# Fitting antibody loops to ClpS

The site on ClpS, the bacterial ATP-dependent Clp protease adapter protein, posed a problem of mixed chemistry. Aromatic rings lay among charged groups, amides and exposed backbone. Covering a ring is generally favorable, but burying the polar group beside it costs energy unless something replaces its hydrogen bonds to water.

The target sequence: MSAMNEQDPRHQEGVAVKERPETRKPPMYQVIMHNDDYTPMEFVVGVLQVVFNKSVPVAHEIMLSVHKGGRGMCGVFPHEVAVAKMNKVHKMARANQFPLRCSVEAT

The starting antibody Fv: VH: QVQLQQPGAELVKPGASVKLSCKASGYTSEKIPRNWVKQRPGQGLEWIGNILPIDGFLNYNERFKSKATLTVDTSSSTAYMQLSSLTSDDSAVYYCARASPYSIALAYWGQGTLVTVSA VL: EIVMTQAAPSVPVTPGESVSISCRSSKSFVYIFGITFLYWFLQRPGQSPQLLIYRVSTRHSGVPDRFSGSGSGTAFTLRISRVEAEDVGVYYCLQHLQRGYTFGAGTKLELK

Backbone model:
Amino acid sequence: MSAMNEQDPRHQEGVAVKERPETRKPPMYQVIMHNDDYTPMEFVVGVLQVVFNKSVPVAHEIMLSVHKGGRGMCGVFPHEVAVAKMNKVHKMARANQFPLRCSVEAT
Amino acid sequence: QVQLQQPGAELVKPGASVKLSCKASGYTSEKIPRNWVKQRPGQGLEWIGNILPIDGFLNYNERFKSKATLTVDTSSSTAYMQLSSLTSDDSAVYYCARASPYSIALAYWGQGTLVTVSA
Amino acid sequence: EIVMTQAAPSVPVTPGESVSISCRSSKSFVYIFGITFLYWFLQRPGQSPQLLIYRVSTRHSGVPDRFSGSGSGTAFTLRISRVEAEDVGVYYCLQHLQRGYTFGAGTKLELK
Repeated sequence: MSAMNEQDPRHQEGVAVKERPETRKPPMYQVIMHNDDYTPMEFVVGVLQVVFNKSVPVAHEIMLSVHKGGRGMCGVFPHEVAVAKMNKVHKMARANQFPLRCSVEAT
Repeated sequence: QVQLQQPGAELVKPGASVKLSCKASGYTSEKIPRNWVKQRPGQGLEWIGNILPIDGFLNYNERFKSKATLTVDTSSSTAYMQLSSLTSDDSAVYYCARASPYSIALAYWGQGTLVTVSA
Repeated sequence: EIVMTQAAPSVPVTPGESVSISCRSSKSFVYIFGITFLYWFLQRPGQSPQLLIYRVSTRHSGVPDRFSGSGSGTAFTLRISRVEAEDVGVYYCLQHLQRGYTFGAGTKLELK
């Protein structure tokens, strides 16, 4: 990840107020699954269930978005988690000779 | 229509290498693996391995790891298999094959290249 | 390592009869998510193999409905009803498990 999207917790319009607790969310990234002409629909549904913890109906809806619309959003995570999930998808796919791909994209 | 074009025959000497080609024409996809299959005369089919053209990812049958080297030239839609250290056991027809979309089954086959290893 | 066994090397048939060809795997191959990638091919004399059945039981486009596949676990069957002369050849089962494909040794269908 080349971009940092970290808010500066110290800068509020020049007013010196009490320190806030450190409650800022990490920058969030979406994992996007991309269509191909080969990977079986059942494999896509299975991956969405195992890697992204989707229910069967939701996984099926995302799978249809991928096959019909070219792309499907699999979930939103902090950068390190998003990359780990993308890599897990790629590992599972390549272990089964499928070209299925995901990308990590800023929200 | 997908067509996989292979040369008909190759005559080679023991100990040499040969590089077999498989050119795809018609509807092609770099996202579908190109497979290679061996068939000795009068015998069954043996899967050798495949290569995924888009990223070069390889899978080999363990029995062929030291015999076969798979490559692809995406600019010409041509897959290659090099067979090394040829012996008479390597005399066979070598098919290339490709899956149909969404079924992963080997639906498209070349006509095969007959490799004959003879002194 | 999965071994695919077709116990009958050949099966003689009379045209019009029905026949079954068996294929067994050395292990129950559960592909990720319980999906079974088992295929049947016909190789007619002098020709390249042609796909008949994929996913155990789904016919490939253009394959006559007299061909049907079934099975689960380690045991699979190709059934050919009303055999015709053009059905002569060698039938192979094929499995897809993880990083590889494994063919059975083949079953030759011969007319009496």

Each candidate was made from the best design so far, the incumbent, and compared with it. All structures and shifts in binding were computed, and none was checked by experiment. Antibody residues carry VH or VL and are numbered sequentially along each chain; residues without a prefix belong to ClpS.

## The first heavy-chain loop

VH I32→V/P33→F increased predicted affinity. VH V32 still lay against Y38, while the new phenylalanine traded proline's contact with Y38 for R94, Q97 and F98. A broad ring plausibly covered that stretch well, though neither mutation was tested alone. Both were carried forward.

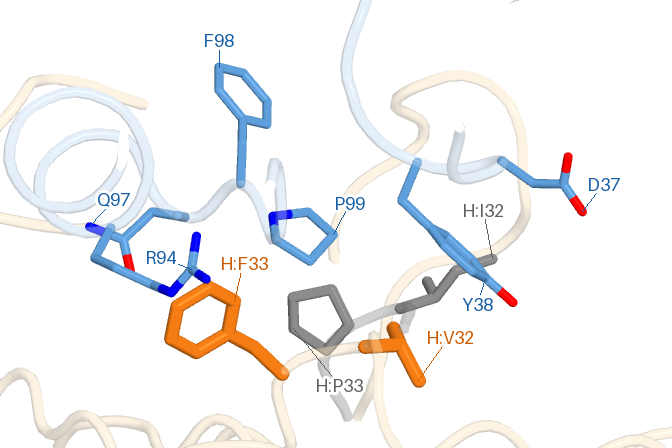
VH I32→V/P33→F near Y38, R94, Q97 and F98, with old side chains gray, new ones orange and target residues blue. In every panel, a dashed line is a polar contact in that particular model; the text counts only contacts that most of the models share.

Predicted affinity was lower with VH Y27→R/S29→G/F33→L/R98→G. The first two positions had only grazed Y38 and now had no stable partner. VH L33 left the phenylalanine's patch for Y38, and VH G98 gave up arginine's hydrogen bond to that tyrosine. New contacts, including a salt bridge from VH D55 to R101, apparently did not compensate.

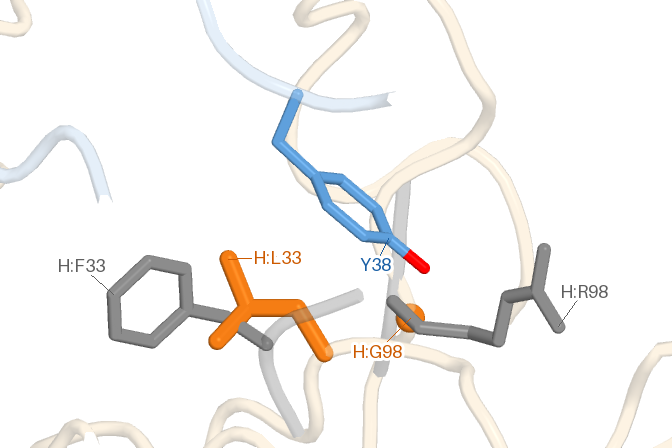
VH F33→L/R98→G around Y38, with the old binder overlaid on the new pose.

## The light-chain loops and the helical patch

VL Y31→N was expected to reduce affinity. The tyrosine had held no steady contact in the incumbent, and asparagine merely brushed N96. The cost may have been indirect, since neighboring VL I32 came away from F43.

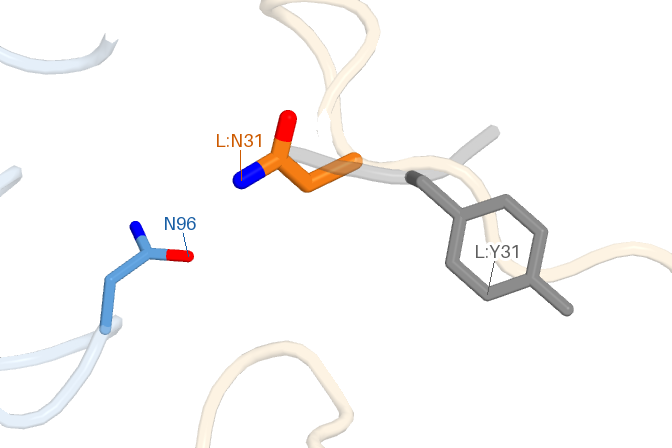
VL Y31→N beside N96.

VL R99→S left predicted affinity about the same. Either side chain only skimmed A95 and Q97, suggesting that the charge contributed little. The incumbent stayed.

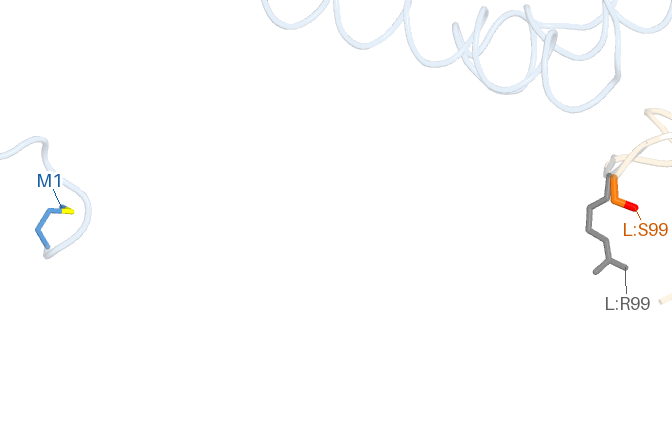
VL R99→S, shown with M1 of the target.

With VL F33→Y, predicted affinity was essentially unchanged. Phenylalanine had covered a hydrophobic patch of F43, G46, V47, V50 and M92, whereas the more polar tyrosine rested on E42 and F43. The contacts did not clearly explain this tolerance, and phenylalanine was retained.

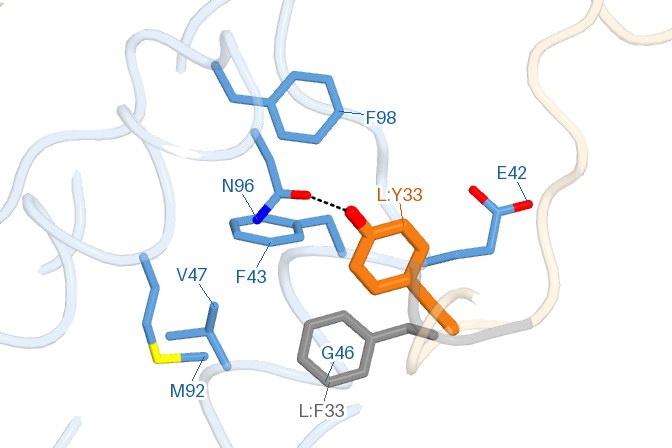
VL F33→Y among E42, F43, G46, V47 and M92.

## Around E42, R94 and Q97

VH L52→F/F57→M with VL F33→M/I35→E decreased predicted affinity. Both heavy-chain positions still met R94, but the pose shifted and VL M33 left the hydrophobic patch for E42. VL E35 lost isoleucine's contact with E42, and the salt bridge from VL R55 to E42 broke. Repulsion between the glutamates was one possible cause.

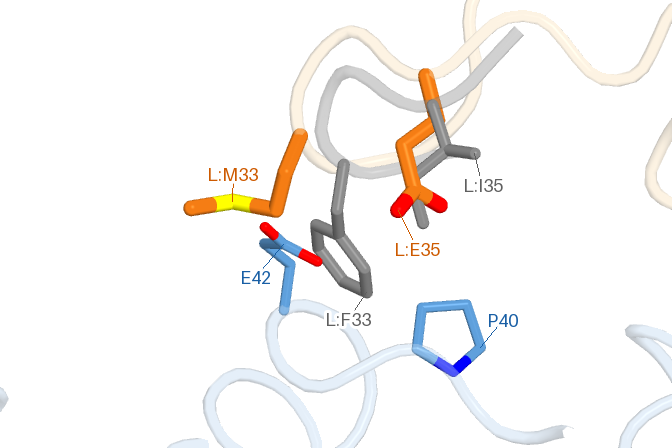
VL F33→M/I35→E near P40 and E42, with the old binder overlaid on the new pose.

For VH F57→R with VL Y101→R, predicted affinity was far lower. The original rings had rested against R94 and Q97, respectively. The candidate could not be placed reliably on ClpS, so charge repulsion near R94 remained only a guess.

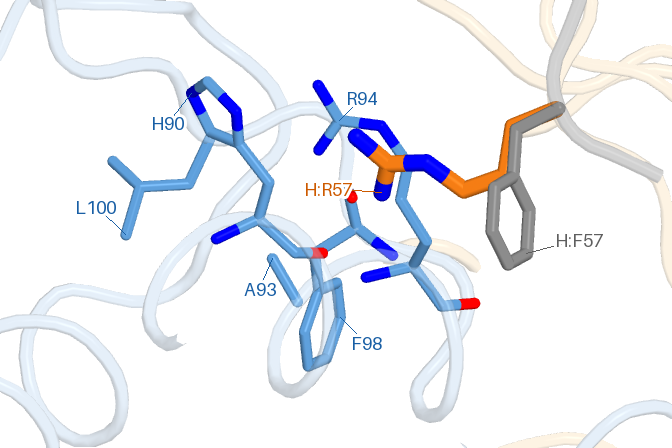
VH F57→R near H90, A93 and R94, with the candidate overlaid on the earlier design's pose.

Pairing VH N59→W with VL I32→H sharply decreased predicted affinity. The asparagine had hydrogen-bonded to Q97 and the R94 backbone, both of which tryptophan hardly touched. Histidine, meanwhile, lost isoleucine's packing against F43 and only grazed N96. Either the polar or the hydrophobic loss could have been responsible.

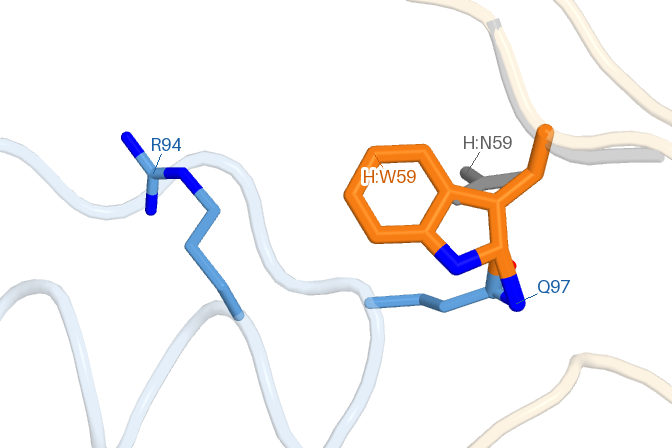
VH N59→W beside R94 and Q97, with the old binder overlaid on the new pose.

VL H96→R was expected to enhance affinity, and it joined the incumbent. Histidine had hydrogen-bonded to the N96 backbone; arginine reached the backbones of both N96 and Q97 while staying against F98. Its length and multiple donors probably suited the loop's carbonyls. Elsewhere, VH K31 gained a bond to the N35 backbone and no longer sat near the like-charged R101.

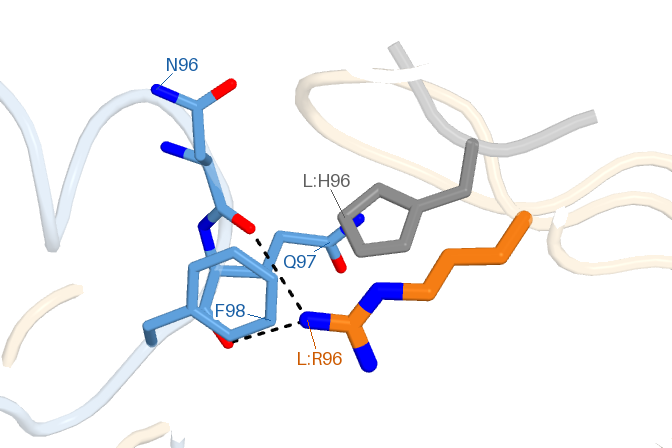
VL H96→R with N96, Q97 and F98.

## The D37–P40 loop and the third loops of VH and VL

Predicted affinity decreased with VH F33→Y/I104→K and VL Y31→N/I35→L. VH Y33 and VL L35 kept their predecessors' partners, and VH K104 added a hydrogen bond to the D37 backbone as VH Y102 lost its own. VL N31 surrendered the N96 backbone bond and F98 packing that tyrosine made in this incumbent, a plausible cost given its earlier result alone.

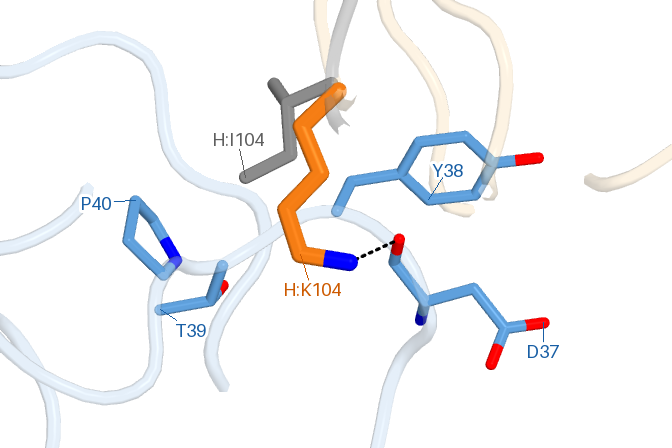
VH I104→K along D37, Y38, T39 and P40.

VH A105→G with VL Q98→G gave much lower predicted affinity. Neither residue at VH 105 engaged the target steadily, but VL 98 lost its contact with N96 and its backbone hydrogen bond to Q97. VH I104 also slipped off Y38. Added flexibility might have loosened either loop; the pair did not reveal which glycine mattered.

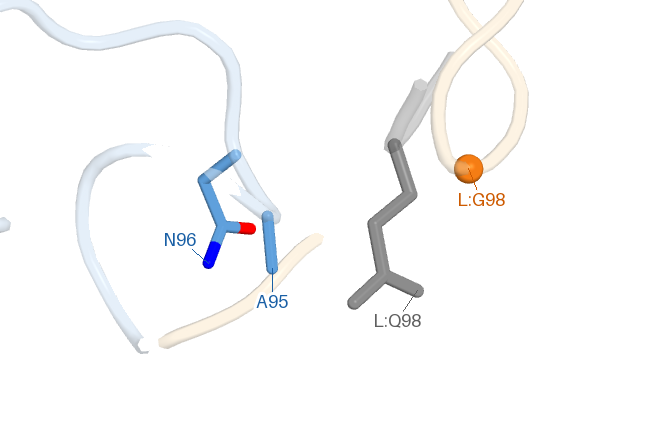
VL Q98→G beside A95 and N96.

VH I104→K with VL I35→L made no appreciable difference to predicted affinity and was not kept. Both preserved the earlier packing, and lysine again bonded to the D37 backbone while VH Y102 let go, perhaps an even trade. This pointed to VH F33→Y, VL Y31→N or both as the liability in the earlier four-mutation candidate.

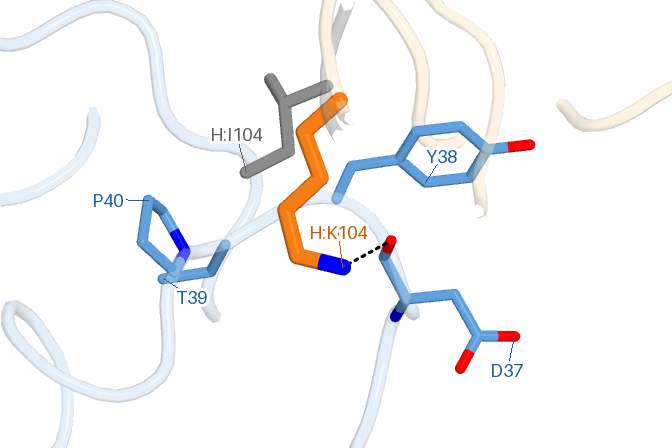
VH I104→K beside the stretch from D37 to P40.

## The R94–F98 stretch

Predicted affinity fell steeply for VH F57→D with VL Q98→Y. Aspartate still touched R94 but formed no salt bridge, despite the complementary charge. VL Y98 lost glutamine's backbone hydrogen bond to Q97 and made only glancing contacts. That bond had now vanished in two large decreases, which suggested it mattered.

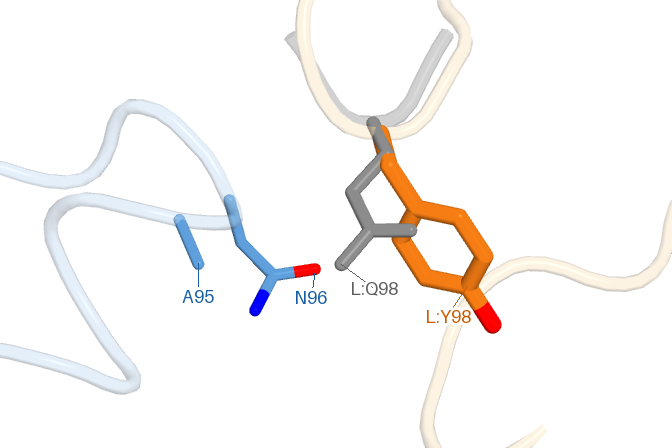
VL Q98→Y near A95 and N96.

On its own, VH F57→L left predicted affinity level, and the incumbent stood. Leucine lay against R94 as phenylalanine had, so a nonpolar side chain apparently sufficed there without being aromatic.

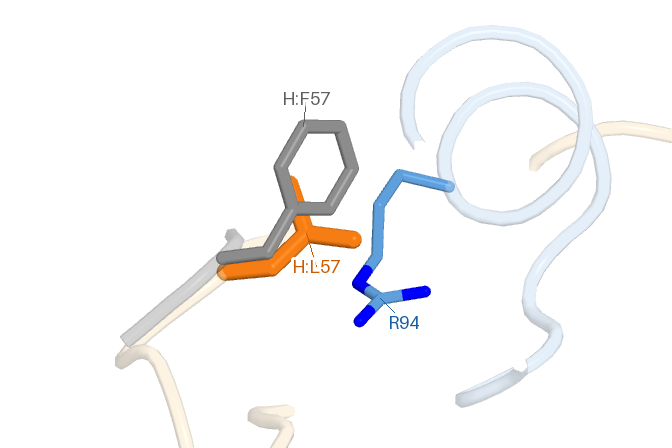
VH F57→L next to R94.

VL Y31→R/Y101→F was expected to reduce affinity greatly. Both rings at VL 101 barely reached Q97, but VL R31 lost all of tyrosine's contacts with N96 and F98. Arginine was therefore the likelier cause, although it was not tested separately.

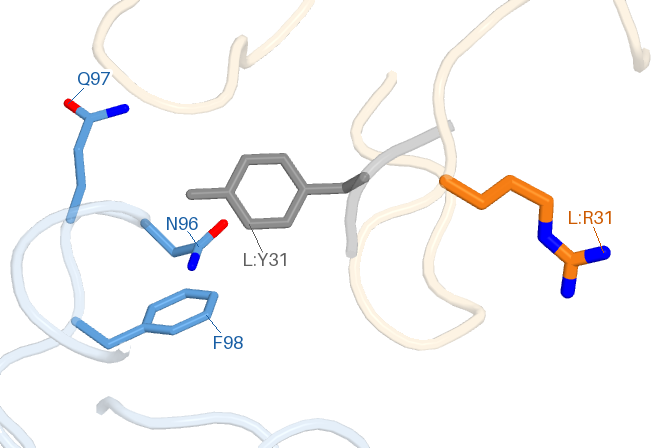
VL Y31→R with N96, Q97 and F98.

## Across the site, from D37 to Q97

Predicted affinity held steady with VL I35→L alone. Leucine met P40 and E42 just as its isomer had, consistent with a conservative exchange, and the candidate was set aside.

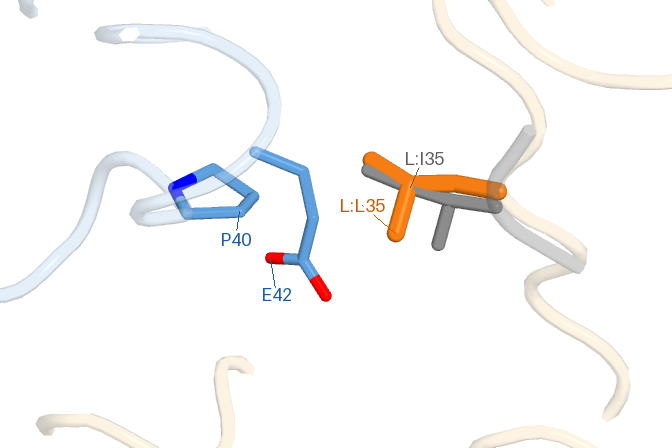
VL I35→L beside P40 and E42.

With VL Q98→G/Y101→N, predicted affinity was higher, and both mutations were carried forward. Asparagine turned tyrosine's marginal contact with Q97 into a hydrogen bond, as amides can both donate and accept. Glycine lost the packing on N96 but this time kept the backbone bond to Q97. Its effect seemed to depend on the accompanying mutation.

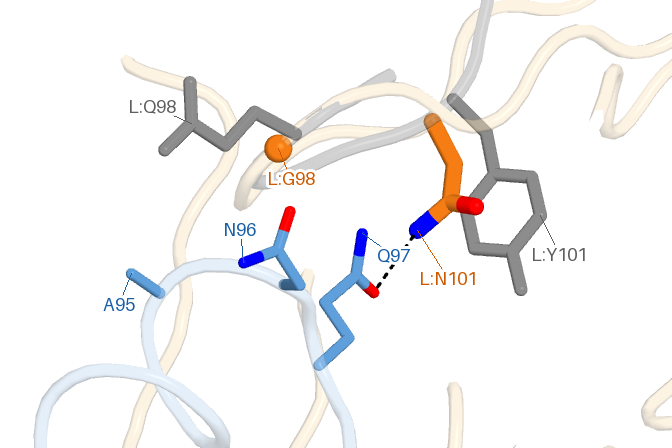
VL Q98→G/Y101→N around A95, N96 and Q97.

VH A99→Y/Y102→K with VL I35→L/G100→T increased predicted affinity and became the incumbent. VH Y99 touched Y38 less than alanine had, and VH K102 kept the backbone pairing with D37 but lost tyrosine's other bond there and its H67 contact. VL T100 preserved glycine's backbone bond to Q97. VL L35 now reached F43 and F98 as well as P40 and E42, while VL F33 regained V50 and M92. Fuller hydrophobic coverage may have helped, but leucine alone had been neutral, and no single mutation could take the credit.

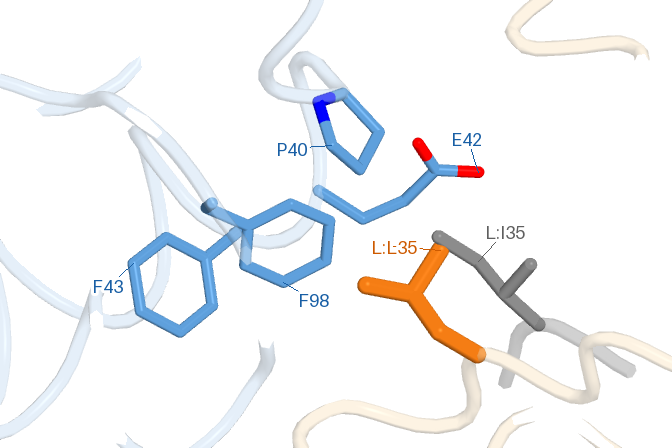
VL I35→L among P40, E42, F43 and F98.

## The whole interface

That last candidate was the best overall, with far higher predicted affinity than the start and a confidently modelled interface. It carried VH I32→V/P33→F/A99→Y/Y102→K and VL I35→L/H96→R/Q98→G/G100→T/Y101→N.

The final sequence: VH: QVQLQQPGAELVKPGASVKLSCKASGYTSEKVFRNWVKQRPGQGLEWIGNILPIDGFLNYNERFKSKATLTVDTSSSTAYMQLSSLTSDDSAVYYCARYSPKSIALAYWGQGTLVTVSA VL: EIVMTQAAPSVPVTPGESVSISCRSSKSFVYIFGLTFLYWFLQRPGQSPQLLIYRVSTRHSGVPDRFSGSGSGTAFTLRISRVEAEDVGVYYCLQRLGRTNTFGAGTKLELK

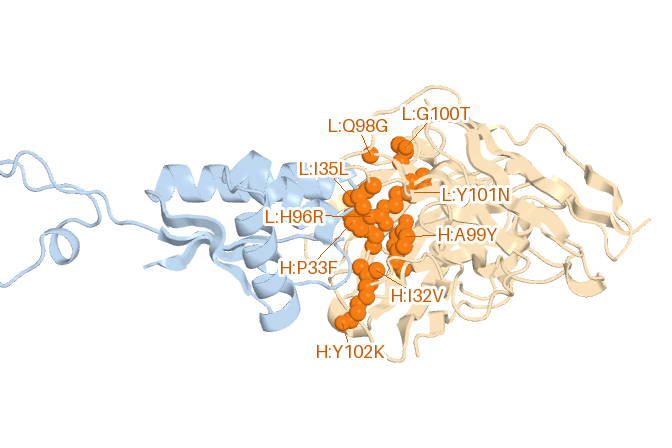
The final complex, with ClpS pale blue, the antibody pale orange and side chains that differ from the start as orange spheres.

The predictions favored surrounding Q97 with hydrogen bonds: arginine at VL 96, small amides at VH 50 and VL 101, and backbone groups at VL 98 and VL 100. Around that polar center they favored hydrophobic cover, with phenylalanine at VH 33 against F98, nonpolar side chains at VL 32, VL 33 and VL 35 around F43, and phenylalanine or leucine at VH 57 against R94. Y38 was held by VH V32, VH I104 and a hydrogen bond from VH R98, while salt bridges joined VH D55 to R94 and VL R55 to E42.

The predictions argued against replacing VL Y31 or losing the backbone bond from VL 98. On evidence from combined mutations only, they also disfavored an acid at VL 35, a charge at VH 57, arginine at VL 101 and a bulky ring at VH 59.